# Side-chain swaps in a minibinder against a Phyllobacteriaceae histidine kinase

Target histidine kinase (possibly a single domain): MKIDLGEVLDPFRRHVIDIKDALAHARYRYDGLDLILEAVSDSKVRGASQEIFAVAGEKMNVVDDMLDELYRQLSDVDRMLEAYASQRE

Starting 70-residue minibinder: SIRSLLYRIRDRIEEILDELRSIERDLRSIKGNRGLDRNADEVRRIYEQVKRVYDEYVEPDFDNSGYLNL

This is the structural model for those sequences.
């Protein structure tokens, strides 16, 4: 039987949405953790920890952007498959 | 080409996996705060979720000659 690439891509895009949702939950908990760092009494430890914490947060933003781009790339494949099918008809 | 897009999708997922590992490493490197270990564990679970998608859909489907010859 023929395997339709478009049918494989639909579940794939759904997983991307689920992963973005999981990352949003992790980001929400991450944002709440800065209060813990503000309570660190040693100012050098607090500052160093806050710098690493901020970098990790930016990396989460980068992953969220990569997931958005991944979703668009999957959608681009669908558009090309549709265009290809139209040309054959 | 569709083949080119599929390779770019594979590369993107590999970049996501690498970045998630980097985030986990950063969170675990913050000394003296075990609360951040729980957040790092959550990031690791997201990594495992992405890895499962890679193993189920990218590796077998994108490298299958039937898909790559479209």
């Amino acid at each position: 039987m023929k395997i339709d690439l478009g049918e494989v891509l639909d579940p794939f895009r759904r997983h991307v949405i689920d992963i973005k949702d999981a990352l949003a939950h992790a980001r929400y908990r991450y944002d709440g953790l800065d209060l813990i760092l503000e309570a660190v009494s040693d100012s050098k430890v607090r500052g160093a920890s806050q710098e690493i914490f901020a970098v990790a947060g930016e990396k989460m933003n980068v992953v969220d952007d990569m997931l958005d781009e991944l979703y668009r790339q999957l959608s681009d494949v669908d558009r090309m498959l549709e265009a290809y099918a139209s040309q054959r008809e | 080409s569709i083949r080119s897009l599929l390779y770019r999708i594979r590369d993107r997922i590999e970049e996501i996996l690498d970045e998630l590992r980097s985030i986990e490493r950063d969170l675990r490197s913050i000394k003296g705060n075990r609360g951040l270990d729980r957040n790092a564990d959550e990031v690791r679970r997201i990594y495992e979720q992405v890895k499962r998608v890679y193993d189920e859909y990218v590796e077998p489907d994108f490298d299958n000659s039937g898909y790559l010859n479209l």

The site lay mostly along the target's helices, where nonpolar residues such as Phe12, Phe53, Met66 and Leu70 were interspersed with charged ones such as Arg29 and Lys59. The binder faced it with two helices and adjoining loops. All structures and outcomes described here were computed, not measured at the bench.

## Design 1: E19Y and Q49I

Binder Glu19, in helix 1, lay against target Lys59 and Val63, while Gln49, in helix 2, met target Ile19. Swapping them for tyrosine and isoleucine was predicted to be deleterious. The isoleucine kept its partner and the tyrosine added target Val62 and Met66, but binder Ile9 and Leu20 lost contacts. The ring may have displaced helix 1, although neither swap was tested alone.

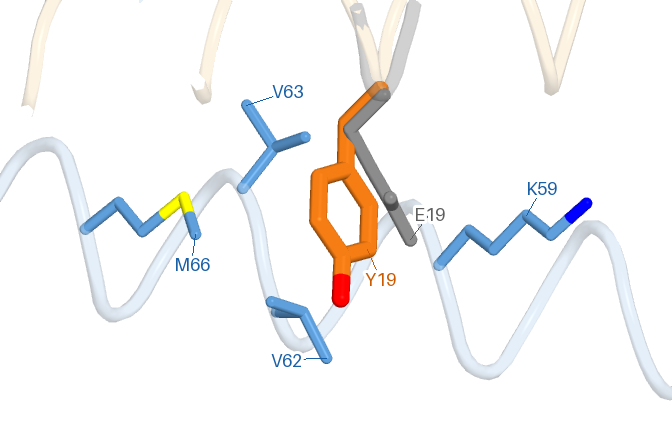
E19Y beside target Lys59, Val62, Val63 and Met66, with the old side chain gray, the new one orange and target residues blue. Here and below, any dashes link polar atoms that lie close in one sampled model; only those that persist from model to model count as bonds in the text.

## Design 2: I23W and Y67A

Ile23 in the binder's first helix touched target Lys59 and Met60, and Tyr67 in its tail covered target Ile3 and Leu5. With tryptophan and alanine in their places, predicted affinity fell sharply. Tryptophan also reached target Leu23 and Ala56, whereas alanine made no lasting contact. Crowding, a released tail or both could have been responsible.

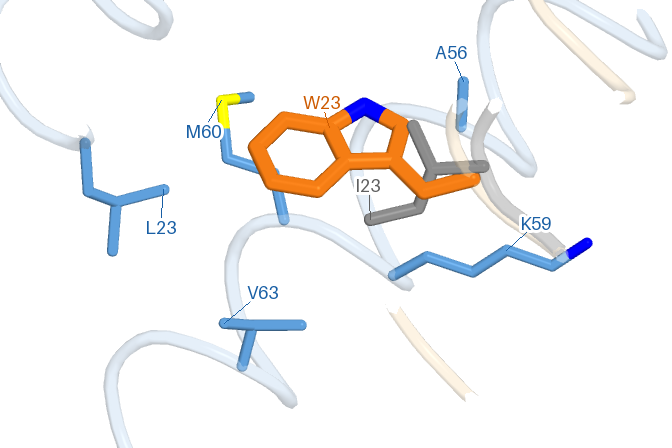
I23W among target Leu23, Ala56, Lys59 and Met60.

## Design 3: N39G and L70I

Glycine replaced binder Asn39, which rested on target Tyr30 and Leu33, and isoleucine replaced the binder's terminal Leu70, which had no stable partner. The design ranked far lower and could not be placed reliably on the target. Glycine was the likelier cause, since it removes a side chain and tends to destabilize helices.

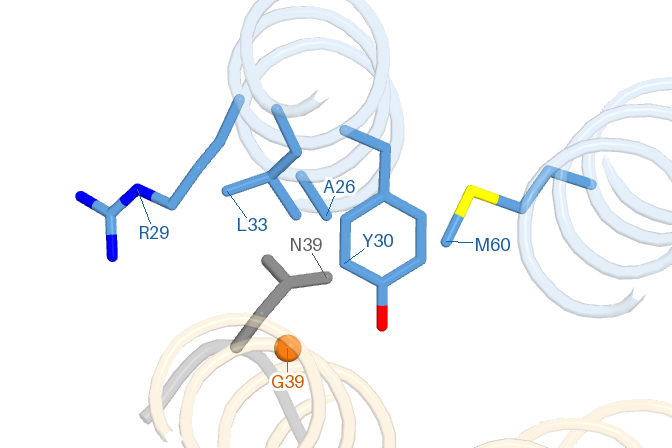
N39G near target Ala26, Arg29, Tyr30 and Leu33.

## Design 4: D26Y and E42Q

These swaps neutralized two binder acids. Asp26 touched target Ile52 and formed a salt bridge with Lys59; Glu42 touched target Ala26 and paired with Arg29. Predicted affinity dropped steeply, and the binding geometry became uncertain. The loss of both salt bridges could not be distinguished from the bulk of tyrosine as a cause.

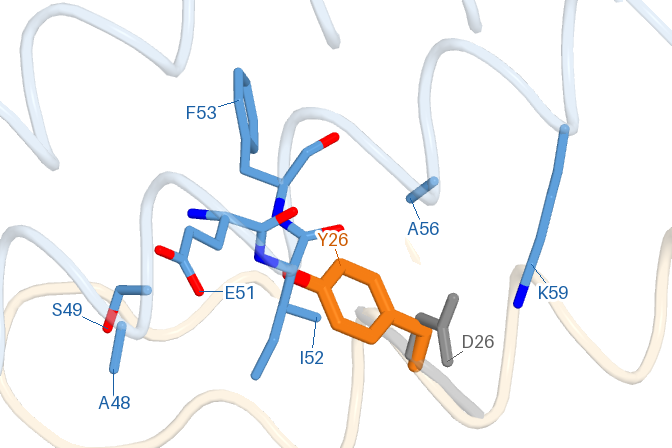
D26Y, overlaid on the earlier pose, near target Ile52, Phe53, Ala56 and Lys59.

## Design 5: L36K

Lysine replaced Leu36 of binder helix 2, which sat against target Leu33 and Phe53. The swap was predicted to be neutral, leaving the start as the running best. Lysine only grazed target Leu33, suggesting that the leucine's packing was dispensable.

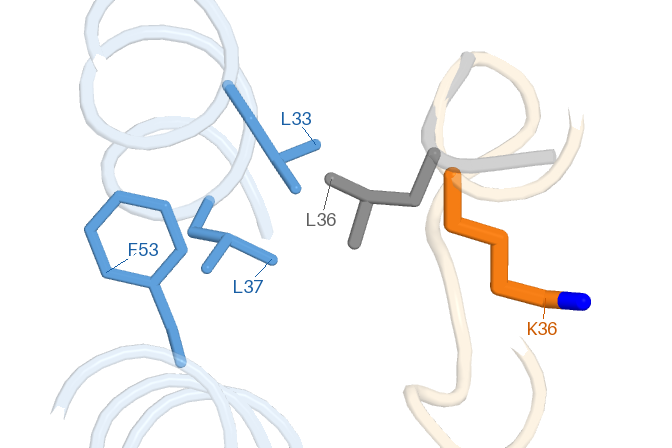
L36K beside target Leu33, Leu37 and Phe53.

## Design 6: I9T

Binder Ile9, nestled among target Phe12, Leu70, Gln73 and Leu74, became threonine. This was expected to reduce affinity greatly. Of those partners, only Leu74 remained. A hydroxyl group is costly to bury without a hydrogen bond, and it probably suited this largely nonpolar pocket poorly.

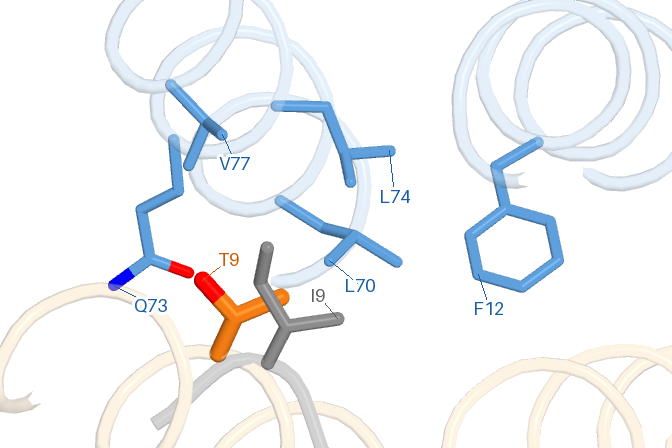
I9T among target Phe12, Leu70, Gln73 and Leu74.

## Design 7: I30S

In the loop between the binder's helices, Ile30 leaned on target Ser49, Ile52 and Phe53. Its serine variant ranked much lower. Serine just brushed target Ile52, the binder shifted, and its Asp26 lost contact with that same residue. The isoleucine had apparently served as a hydrophobic anchor for this end of the binder.

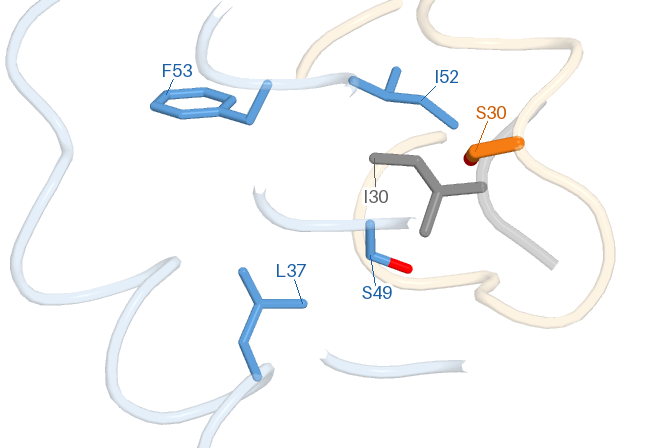
I30S near target Leu37, Ser49, Ile52 and Phe53.

## Design 8: I9V and E15Q

Valine replaced binder Ile9 in the pocket by target Phe12, and glutamine replaced binder Glu15, which lay on target Met66. Predicted affinity rose, and both swaps were carried forward in the new running best.

Valine retained all the isoleucine's partners, glutamine only skimmed target Met66, and binder Leu6 gained target Val77. Valine resembles threonine in shape, so polarity probably explained design 6 better than size did. The gain here could have come from a closer fit, the removed charge or both.

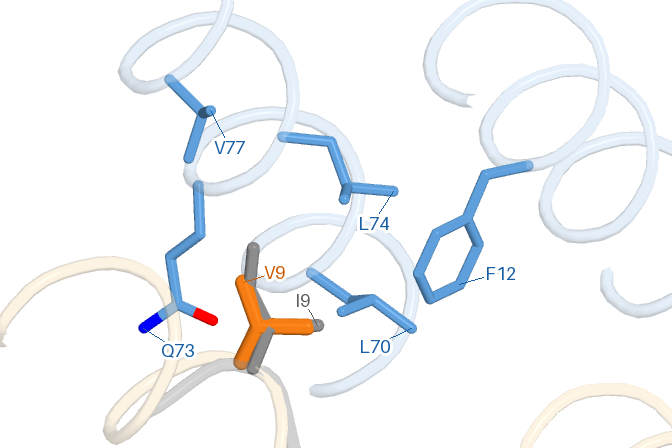
I9V among target Phe12, Leu70, Gln73, Leu74 and Val77.

## Design 9: I16K

Midway along binder helix 1, Ile16 pressed against target Met66 and Leu67. A swap to lysine was predicted to be strongly deleterious. No dependable model of the complex emerged, but forcing a charge into this central nonpolar patch was a plausible cause.

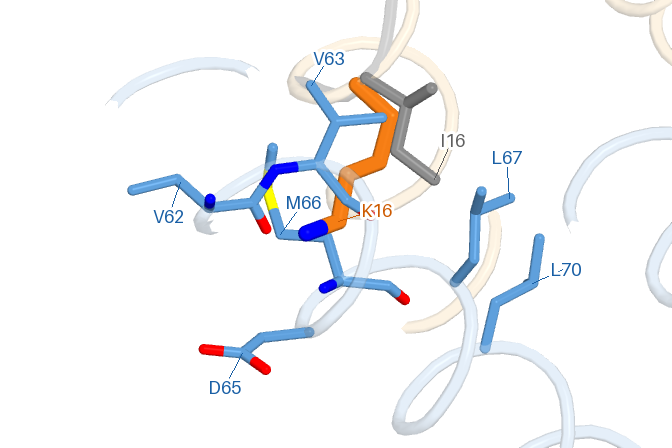
I16K, overlaid on the earlier pose, near target Val63, Met66, Leu67 and Leu70.

## Design 10: Q15F and V53Q

Binder Gln15, in faint contact with target Met66, became phenylalanine, and binder Val53, set against target Phe12 and His15, became glutamine. The pair ranked far below the running best. The ring settled on target Met66 and glutamine kept valine's neighbors, but other contacts disappeared, including that of binder Val9 with target Phe12. A longer, polar residue at position 53 may have disturbed the core, though the phenylalanine could also have contributed.

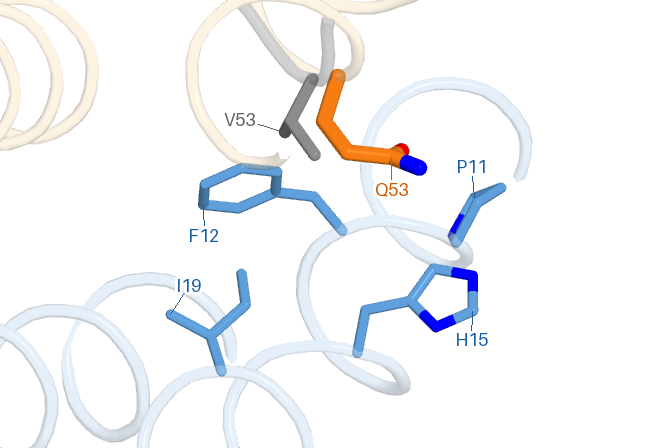
V53Q beside target Pro11, Phe12, His15 and Ile19.

## Design 11: V53R

Binder Val53, facing target Phe12 and His15, was next changed alone, to arginine. A large fall in predicted affinity followed. Arginine touched the same residues, but binder Tyr57 lost a hydrogen bond to target His15, and binder Gln49 parted from target Ile19. As with glutamine, a long, polar side chain seemed a poor substitute for compact valine.

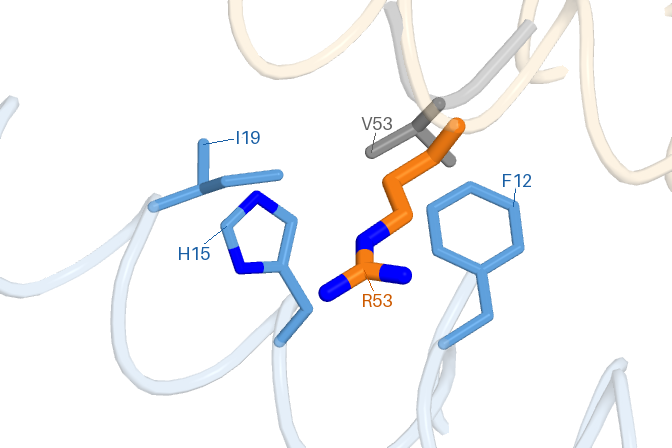
V53R beside target Phe12, His15 and Ile19.

## Design 12: R12I

Arg12 of binder helix 1 stretched across target Met66, Glu69 and Leu70. Swapping it for isoleucine was expected to enhance affinity, and this design became the running best. Isoleucine kept the same partners, while binder Gln15 settled onto target Met66 and binder Val9 left target Gln73. Removing a long, positively charged side chain from a largely nonpolar surface may have supplied the benefit.

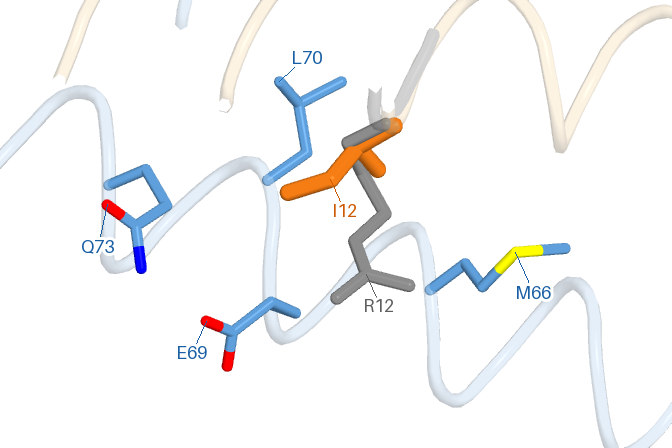
R12I against target Met66, Glu69, Leu70 and Gln73.

## Design 13: L36M

Methionine took the place of binder Leu36 against target Leu33 and Phe53. Predicted affinity hardly moved, and the swap was not retained. Methionine held both contacts and extended to target Leu37, but extra packing here apparently mattered as little as its loss had with lysine.

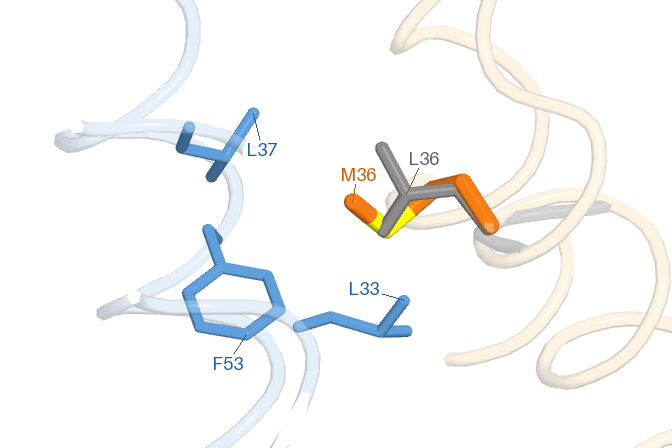
L36M beside target Leu33, Leu37 and Phe53.

## Design 14: D26M

Binder Asp26, the neighbor of target Ile52 and salt-bridge partner of Lys59, became methionine. The design ranked level with the running best and did not replace it. Methionine spread over target Ile52, Val55, Ala56 and Lys59. That lysine lost its hydrogen bond to binder Ser22 but paired with binder Glu19, so gains and losses may have canceled.

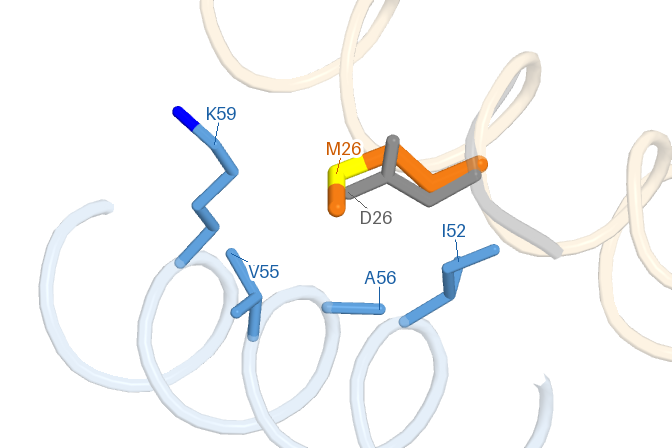
D26M among target Ile52, Val55, Ala56 and Lys59.

## Design 15: D26N and E42S

Asparagine replaced binder Asp26, which paired with target Lys59. Serine replaced binder Glu42, which paired with target Arg29 and hydrogen-bonded to His25. Together they were predicted to be neutral, and neither was kept.

Asparagine still touched target Ile52, serine hydrogen-bonded to target Arg29, and binder Glu19 again bridged to target Lys59. The original salt bridges thus appeared replaceable, hinting that design 4 had suffered from the particular side chains introduced, perhaps the tyrosine.

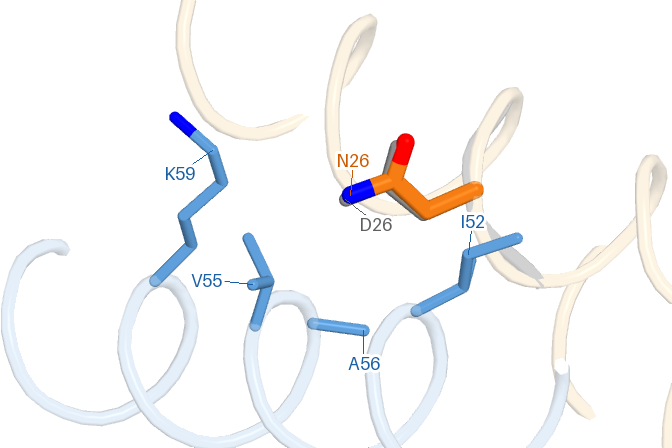
D26N near target Ile52, Val55, Ala56 and Lys59.

## Design 16: Q15W

Binder Gln15, resting on target Met66, was swapped for tryptophan. The variant ranked lower. The indole covered target Val62 as well as Met66, but binder Glu19 lost its own contact with that methionine. The large ring may have competed with its neighbor for space.

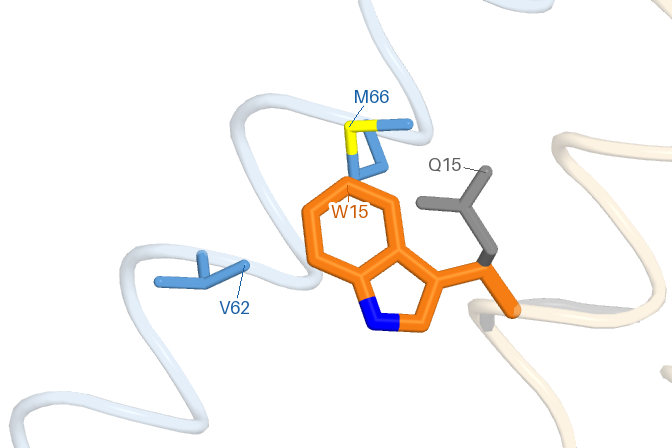
Q15W beside target Val62 and Met66.

## Design 17: I12Q and L36V

Binder Ile12, lying on target Met66, Glu69 and Leu70, became glutamine, while binder Leu36, on target Leu33 and Phe53, became valine. Predicted affinity was essentially unchanged, so the running best stood. Glutamine preserved the contacts at its position, and valine reached only target Phe53. Unless the swaps offset each other, the gain in design 12 probably owed more to losing arginine than to adding hydrophobicity.

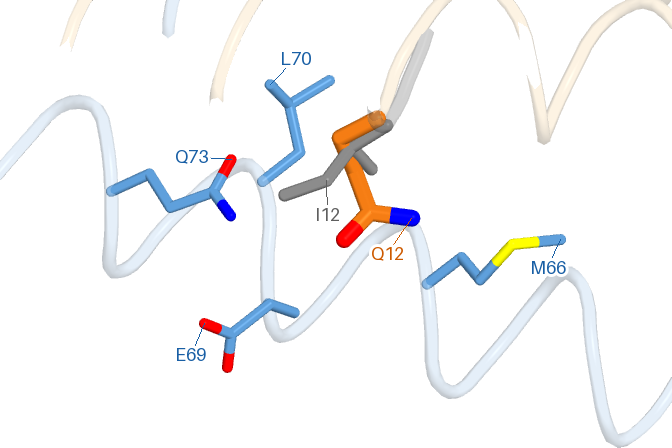
I12Q against target Met66, Glu69, Leu70 and Gln73.

## The final design: I9V, R12I and E15Q

Design 12 was the best overall, ranking far above the start with a confidently predicted interface.

Final sequence: SIRSLLYRVRDIIEQILDELRSIERDLRSIKGNRGLDRNADEVRRIYEQVKRVYDEYVEPDFDNSGYLNL

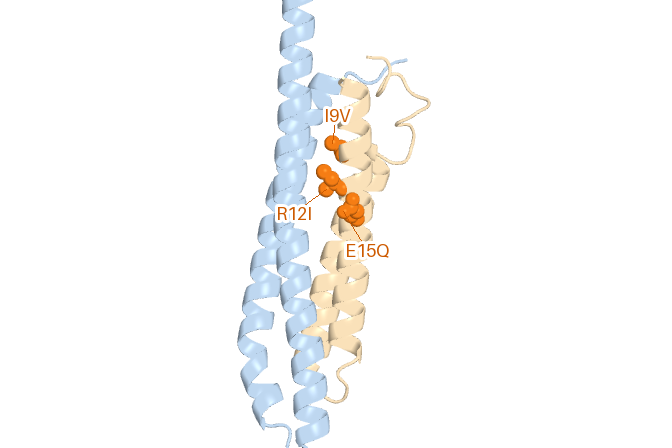
The final complex, with the target pale blue, the binder pale orange and the side chains changed by I9V, R12I and E15Q as orange spheres.

## What this target wanted from a binder

The predictions favored aliphatic side chains at the core of the interface: binder Val9 and Val53 around target Phe12, binder Ile16 on target Met66 and Leu67, and binder Ile30 on target Ile52 and Phe53. Every design with a polar or charged swap at these positions ranked far lower. The predictions also supported keeping binder Ile23, Asn39 and Tyr67, although that evidence came only from paired swaps.

Elsewhere on the binder, they favored an uncharged residue at position 12 and, together with Val9, glutamine at 15. Positions 26, 36 and 42 tolerated some variety. Besides polarity in the core, the main thing to avoid was a new aromatic ring along helix 1. Every design that placed one at position 15, 19, 23 or 26, alone or with another swap, lost predicted affinity, even when the ring touched more of the target.